The target is a hydrogenase maturation protease from Pseudomonadota, possibly a single domain of it. The site spans exposed strands, neighbouring loops and parts of helices.

Target sequence: MLLVIGCGNPARSDDGAGIEVVRRLSQRHPGPESPMKLIDAGTSGMEVMFQVRGAAHTVIVDACSSGGEPGAVYRLPAKEAATPTEHRYGMHGLRWDHALYAGQKMHGENFLDHAEVFLIEAGSLDYGLELGAAAQRGVALVVAEIEKLAALA

Starting 65-residue minibinder: LERVVDKVLAKIPPALREALRGRVMQIAEEVEKKYGAGIPEEKLERYTLRAAERMIKRNVRKIRP

Folding the sequences together gives this model.
Amino acid sequence: MLLVIGCGNPARSDDGAGIEVVRRLSQRHPGPESPMKLIDAGTSGMEVMFQVRGAAHTVIVDACSSGGEPGAVYRLPAKEAATPTEHRYGMHGLRWDHALYAGQKMHGENFLDHAEVFLIEAGSLDYGLELGAAAQRGVALVVAEIEKLAALA
Amino acid sequence: LERVVDKVLAKIPPALREALRGRVMQIAEEVEKKYGAGIPEEKLERYTLRAAERMIKRNVRKIRP
């Protein structure tokens, strides 16, 4: 069973790209025979951490905004994206990358052994419900990659 | 150490900078530990960048259409 976690804020244009991946996969693989479990985590890193625990294979999808090529897609192990937080506050309000780091500290170094991340470069983070054309192409690419992973399982 | 990490991150693909900040910091700490606290900042930056580029080449893939 492949766990797919979409992250982001769909009210901020291309920051909703990870959520759109989950939405499309849900439409394409409905019902109890789906090869994947689909989670809309929104902006909750705590949800990501809870769902990763116990999963055989996890894919996390989020947008990034760095001024790079909109729609570009990067794939990397989740352990490489786990990021120490500078703040000393509770689990509420953590982004997924900080939550992954906290999860490693709480559950051991093997916590992320079977987790990976897809990052989609955003073109716009303005308020809006629509993805730009480049971000939509990035979403399609990630959907295809995830379906390949599910077929190999 | 943050100044070196910021300089190294400026030299990797923009899309990866936020996602890899924690890992690059860990690499810089490992380099400093290996070569001693007296390592010149220029060497710390250079060795950290080299290790980060190797890690990216091994572990990060840009997905193509």

Initially, the binder's short strand pairs with target V73 and R75, while its second and third helices lie against target S66, Y74, P77 and E80. All structures and outcomes here are predictions, and none comes from measurement. Substitutions always refer to the binder.

In round 1, what do E2Y, R23F and P65K do to the starting design?

Result: Predicted affinity falls sharply, and the binder cannot be placed reliably. R23, in the second helix, forms a salt bridge with target E80 that phenylalanine cannot make. That loss may outweigh any relief from moving binder E2's negative charge away from target E86.

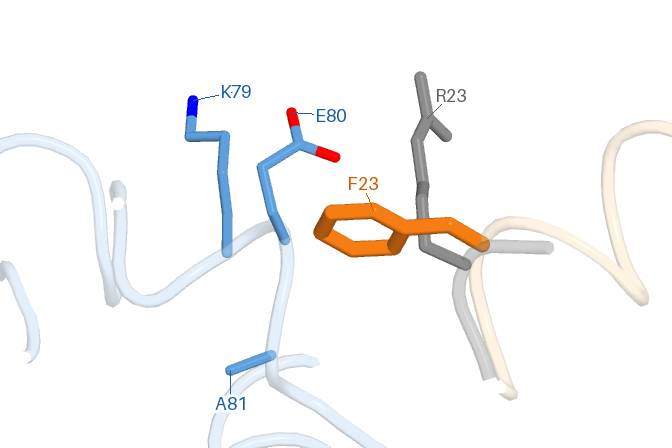
R23F overlaid on the earlier pose near target K79, E80 and A81, with the old side chain gray, the new one orange and target residues blue. The close-ups each come from a single predicted structure, whose polar contacts are dashed; only those that persist from model to model count as bonds in the text.

How does round 2 fare with A19L, N59I and I63M?

Result: It underperforms in silico, with an uncertain pose. In the starting design, A19 grazes the target, N59 meets target P77 and E80, and I63 rests against target V73, R75 and E145. Methionine may suit the strand less than branched isoleucine, but the causes cannot be separated.

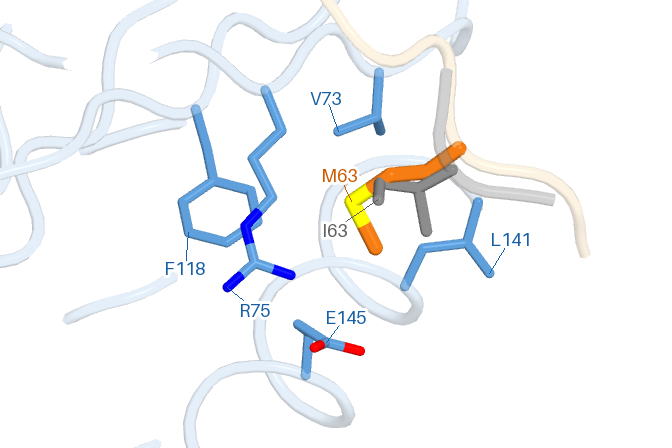
I63M beside target V73, R75, F118, L141 and E145.

What follows from P14Q, R61I and K62D in round 3?

Result: The modelled interaction gets much weaker, and no dependable pose emerges. K62, on the binder's strand, pairs with target E69, so aspartate probably turns attraction into repulsion. Removing R61's charge near target R75 does not rescue the combination.

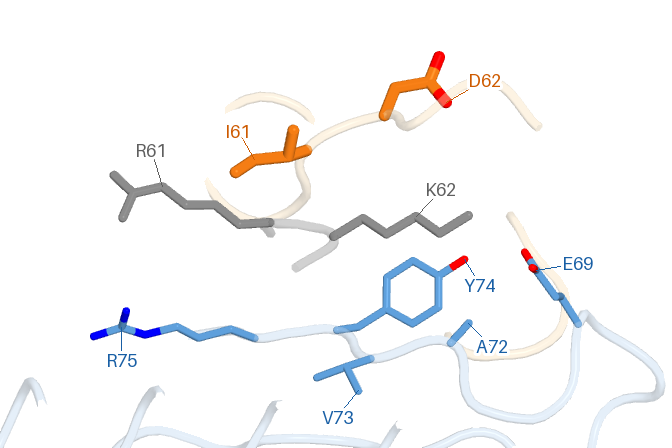
R61I and K62D overlaid on the earlier pose near target E69, Y74 and R75.

Round 4 brings A15T, K62R and R64P; how does the design respond?

Result: Predicted affinity rises greatly, and all three are carried forward. T15, early in the second helix, keeps alanine's contacts with target S66 and Y74 and adds packing and a hydrogen bond with target E121, plausibly through its hydroxyl. R62 keeps the E69 salt bridge and also reaches target A72, while binder P14 gains target G68. Position 64 still only brushes target L141.

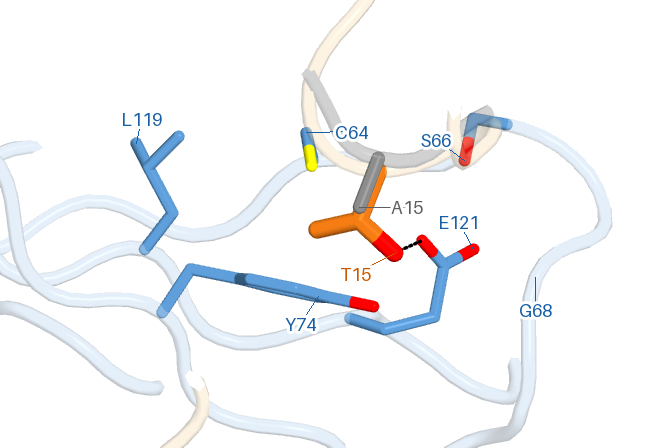
A15T among target C64, S66, Y74 and E121.

What happens when round 5 applies P14L and R62E to the best design so far?

Result: Predicted binding is greatly reduced. E62 still touches target Y74 but loses A72 and the E69 salt bridge, as expected of a charge reversal. L14 keeps the backbone hydrogen bond to target S66, but its packing shifts from S66 to G67, and binder T15 no longer rests against target E121.

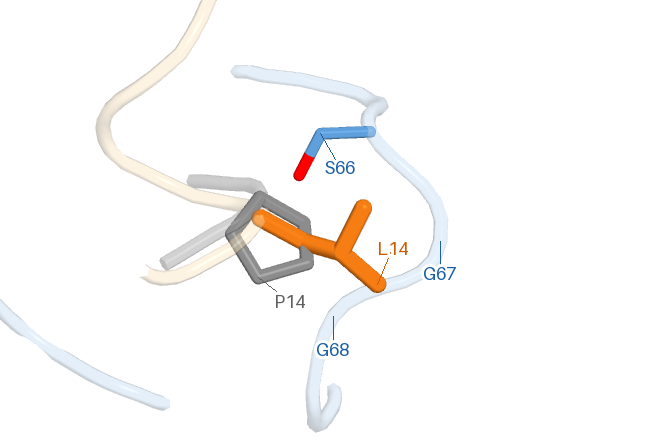
P14L beside target S66, G67 and G68.

How do T15A, R61K and R62K compare in round 6?

Result: The modelled interaction gets weaker. A15 loses the hydrogen bonds to target S66 and E121, and K62 holds its salt bridge but gives up target A72. K61 preserves the backbone pairing with target R75. This supports a role for T15, R62 or both, without isolating either.

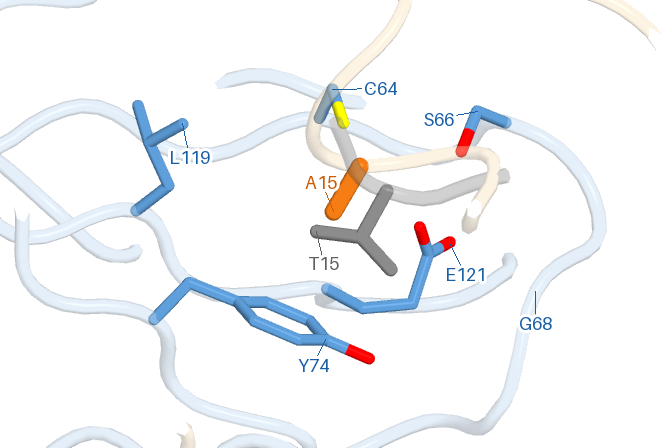
T15A near target S66, Y74 and E121.

What is the effect of L1M and G22A in round 7?

Result: The pair is predicted to boost binding, and both are kept. In the second helix, A22 settles against target T83, which glycine only skims, and alanine also favors helical structure. Neither residue at position 1 makes a lasting contact, so G22A is the likelier cause.

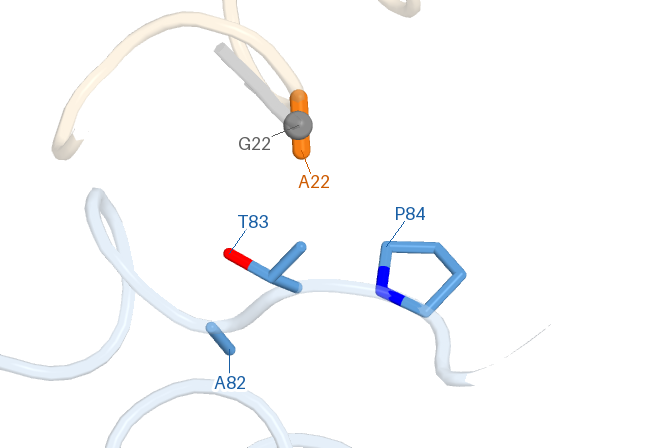
G22A beside target A82, T83 and P84.

Where do L16I, P64S and P65Q leave the design in round 8?

Result: Predicted binding is essentially unchanged, and none is adopted. I16 meets target Y74 as leucine does, and the last two binder residues still just graze target L141. Binder V60 loses its contact with target L76 at no evident net cost.

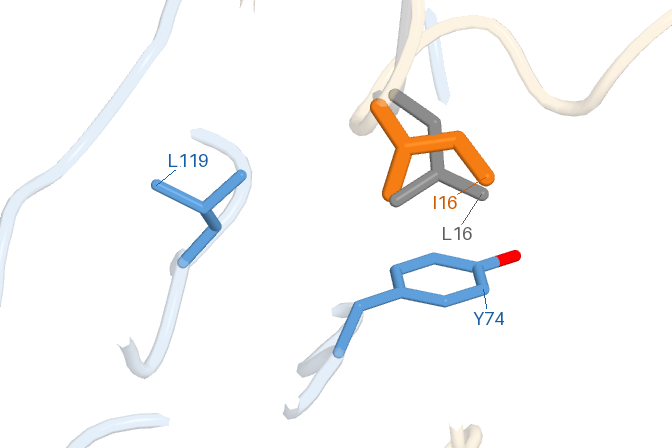
L16I near target Y74 and L119.

What comes of L20T and M55W in round 9?

Result: Predicted affinity falls steeply. L20, in the second helix, lies against target E80, whereas the shorter, more polar threonine holds no steady contact. W55, in the third helix, still touches E80, but binder A22 loses target T83, suggesting that the bulky ring or the missing leucine shifts the helices.

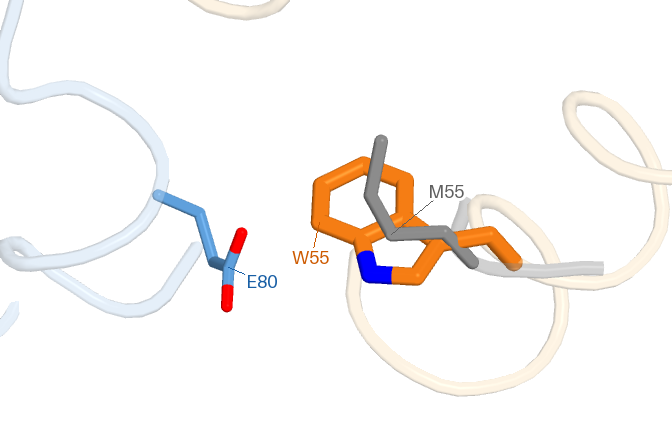
M55W next to target E80.

How does the interface respond to R23W, N59Y and R62W in round 10?

Result: The variant underperforms severely in silico and has no trustworthy pose. The tryptophans replace the arginines paired with target E80 and E69, and tyrosine adds bulk beside target P77. Losing both salt bridges is a plausible explanation.

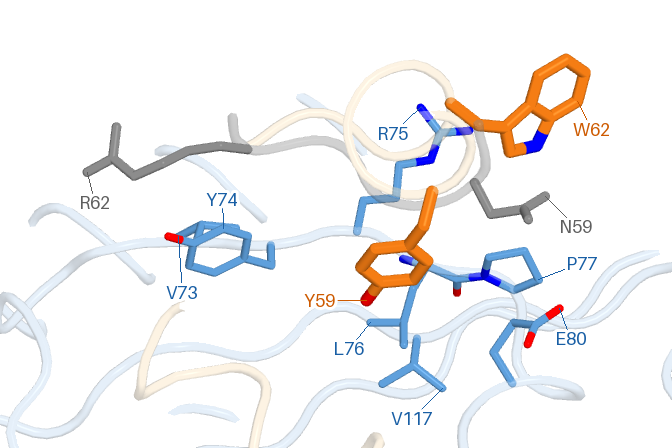
N59Y and R62W overlaid on the earlier pose near target Y74, P77 and E80.

In round 11, what do P14L, L20I and A22R bring?

Result: They are predicted to diminish binding greatly, leaving the placement doubtful. The replaced residues contact target S66 and G68, E80, and T83, respectively. Arginine may be too large for alanine's spot, isoleucine branches differently from leucine, and losing proline may loosen the start of the helix.

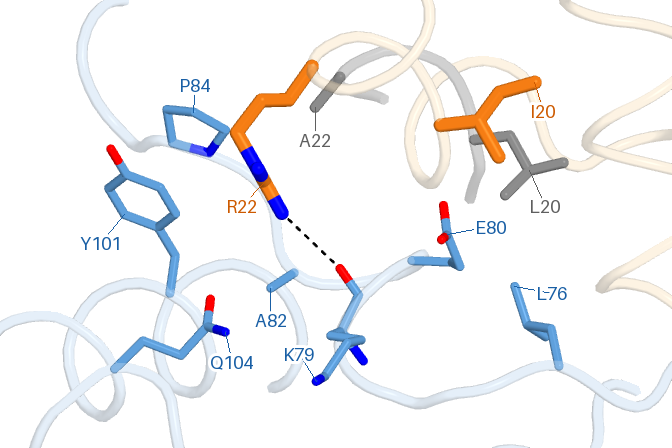
A22R and L20I near target L76, E80, A82 and P84.

What about E2D, N59H and R62P in round 12?

Result: The modelled interaction becomes far weaker, with no reliable binding arrangement. Proline cannot pair with target E69 and probably distorts the binder's strand. Histidine also alters the residue touching target P77, while E2 has no steady contact to lose.

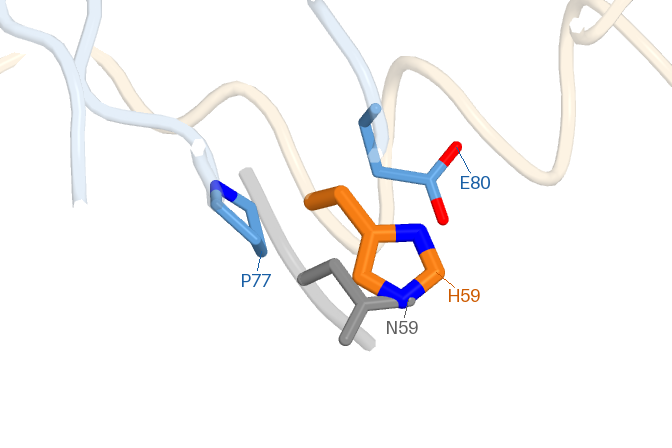
N59H beside target P77 and E80.

Round 13 combines L20E with R23A; what is the outcome?

Result: Predicted binding is heavily reduced, and the pose is unresolved. Both original residues touch target E80. Alanine removes its salt-bridge partner and glutamate brings a like charge close, which probably compounds the loss.

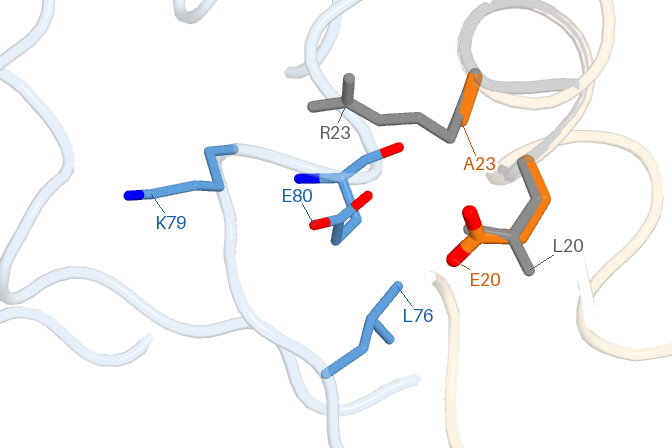
R23A and L20E overlaid on the earlier pose near target L76, K79 and E80.

How does round 14 turn out with R23K and M55F?

Result: Predicted affinity falls. K23 retains the salt bridge to target E80 but lacks arginine's packing, while F55 still touches E80. Binder A22 gains target P84, but L20 loses E80 and N59 loses target P77. Preserving the charge seems insufficient when the surrounding fit changes.

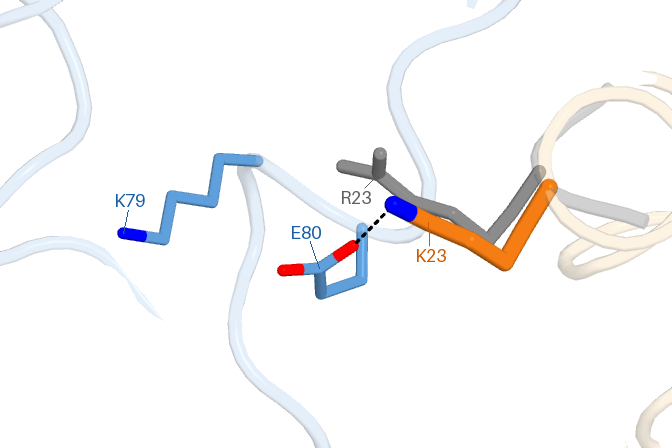
R23K near target K79 and E80.

What do A19V, M55Y and N59Y produce in round 15?

Result: The design underperforms in silico despite new contacts. V19 meets target A81, W96 and L119, Y55 hydrogen-bonds to E80, and Y59 adds E80 to its P77 contact. However, binder L20 loses E80 and A22 trades target T83 for P84, so the added bulk may displace the second helix.

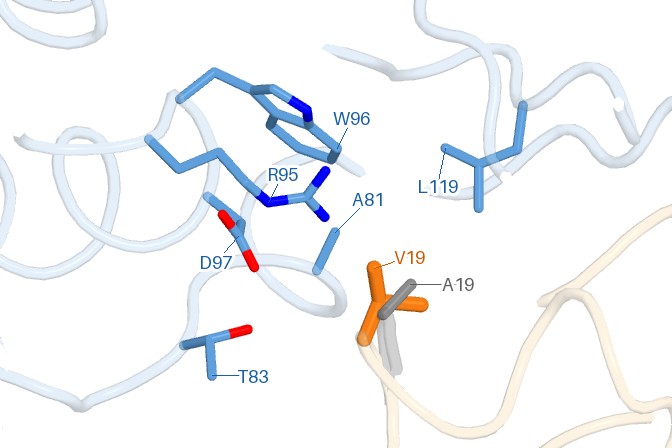
A19V near target A81, W96 and L119.

In round 16, what is the effect of T15L, L20R and P64I?

Result: Predicted affinity drops markedly, and the binder's position is uncertain. Leucine lacks the hydroxyl that T15 offers target E121 and may crowd target C64 and Y74. Arginine at 20 could in principle attract target E80, but it does not rescue this combination. P64 has little contact to lose.

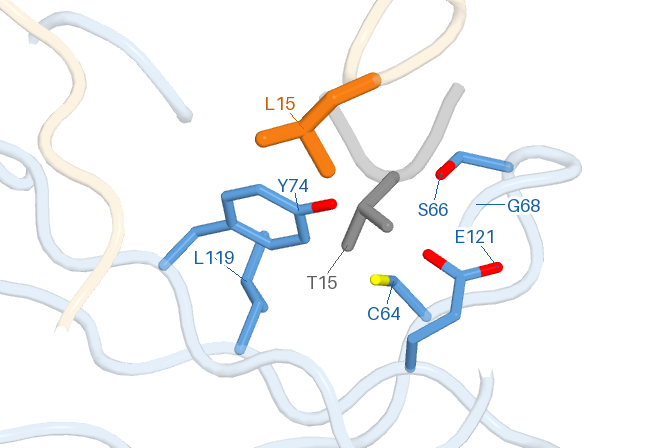
T15L among target C64, S66, Y74 and E121.

The best design overall comes from round 7. It carries L1M, A15T, G22A, K62R and R64P, has a confidently modelled interface, and far outperforms the start in silico.

Final sequence: MERVVDKVLAKIPPTLREALRARVMQIAEEVEKKYGAGIPEEKLERYTLRAAERMIKRNVRRIPP

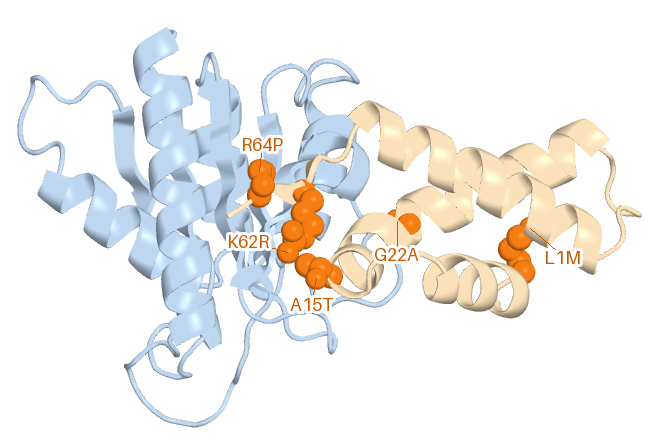
The final complex, with the target pale blue, the binder pale orange and side chains that differ from the start as orange spheres.

Because substitutions come in groups, individual preferences remain inferences. The predictions favor a binder strand whose R61 and I63 pair through their backbones with target R75 and V73, with a positive residue at 62, preferably arginine, facing target E69. In the second helix, they favor P14 against the target's S66 loop, a small hydrogen-bonding threonine at 15 for target E121, and leucine or isoleucine at 16 against target Y74. Around target E80, they favor binder L20, R23 and the flexible M55, with small A22 against target T83 and N59 against P77.

The predictions argue against acidic residues facing target E69 or E80, loss of either salt bridge, proline within the strand, and replacement of binder P14 or L20. Extra bulk at binder positions 19, 22, 55 and 59 is also best avoided, since even variants that gain contacts there show reduced predicted binding.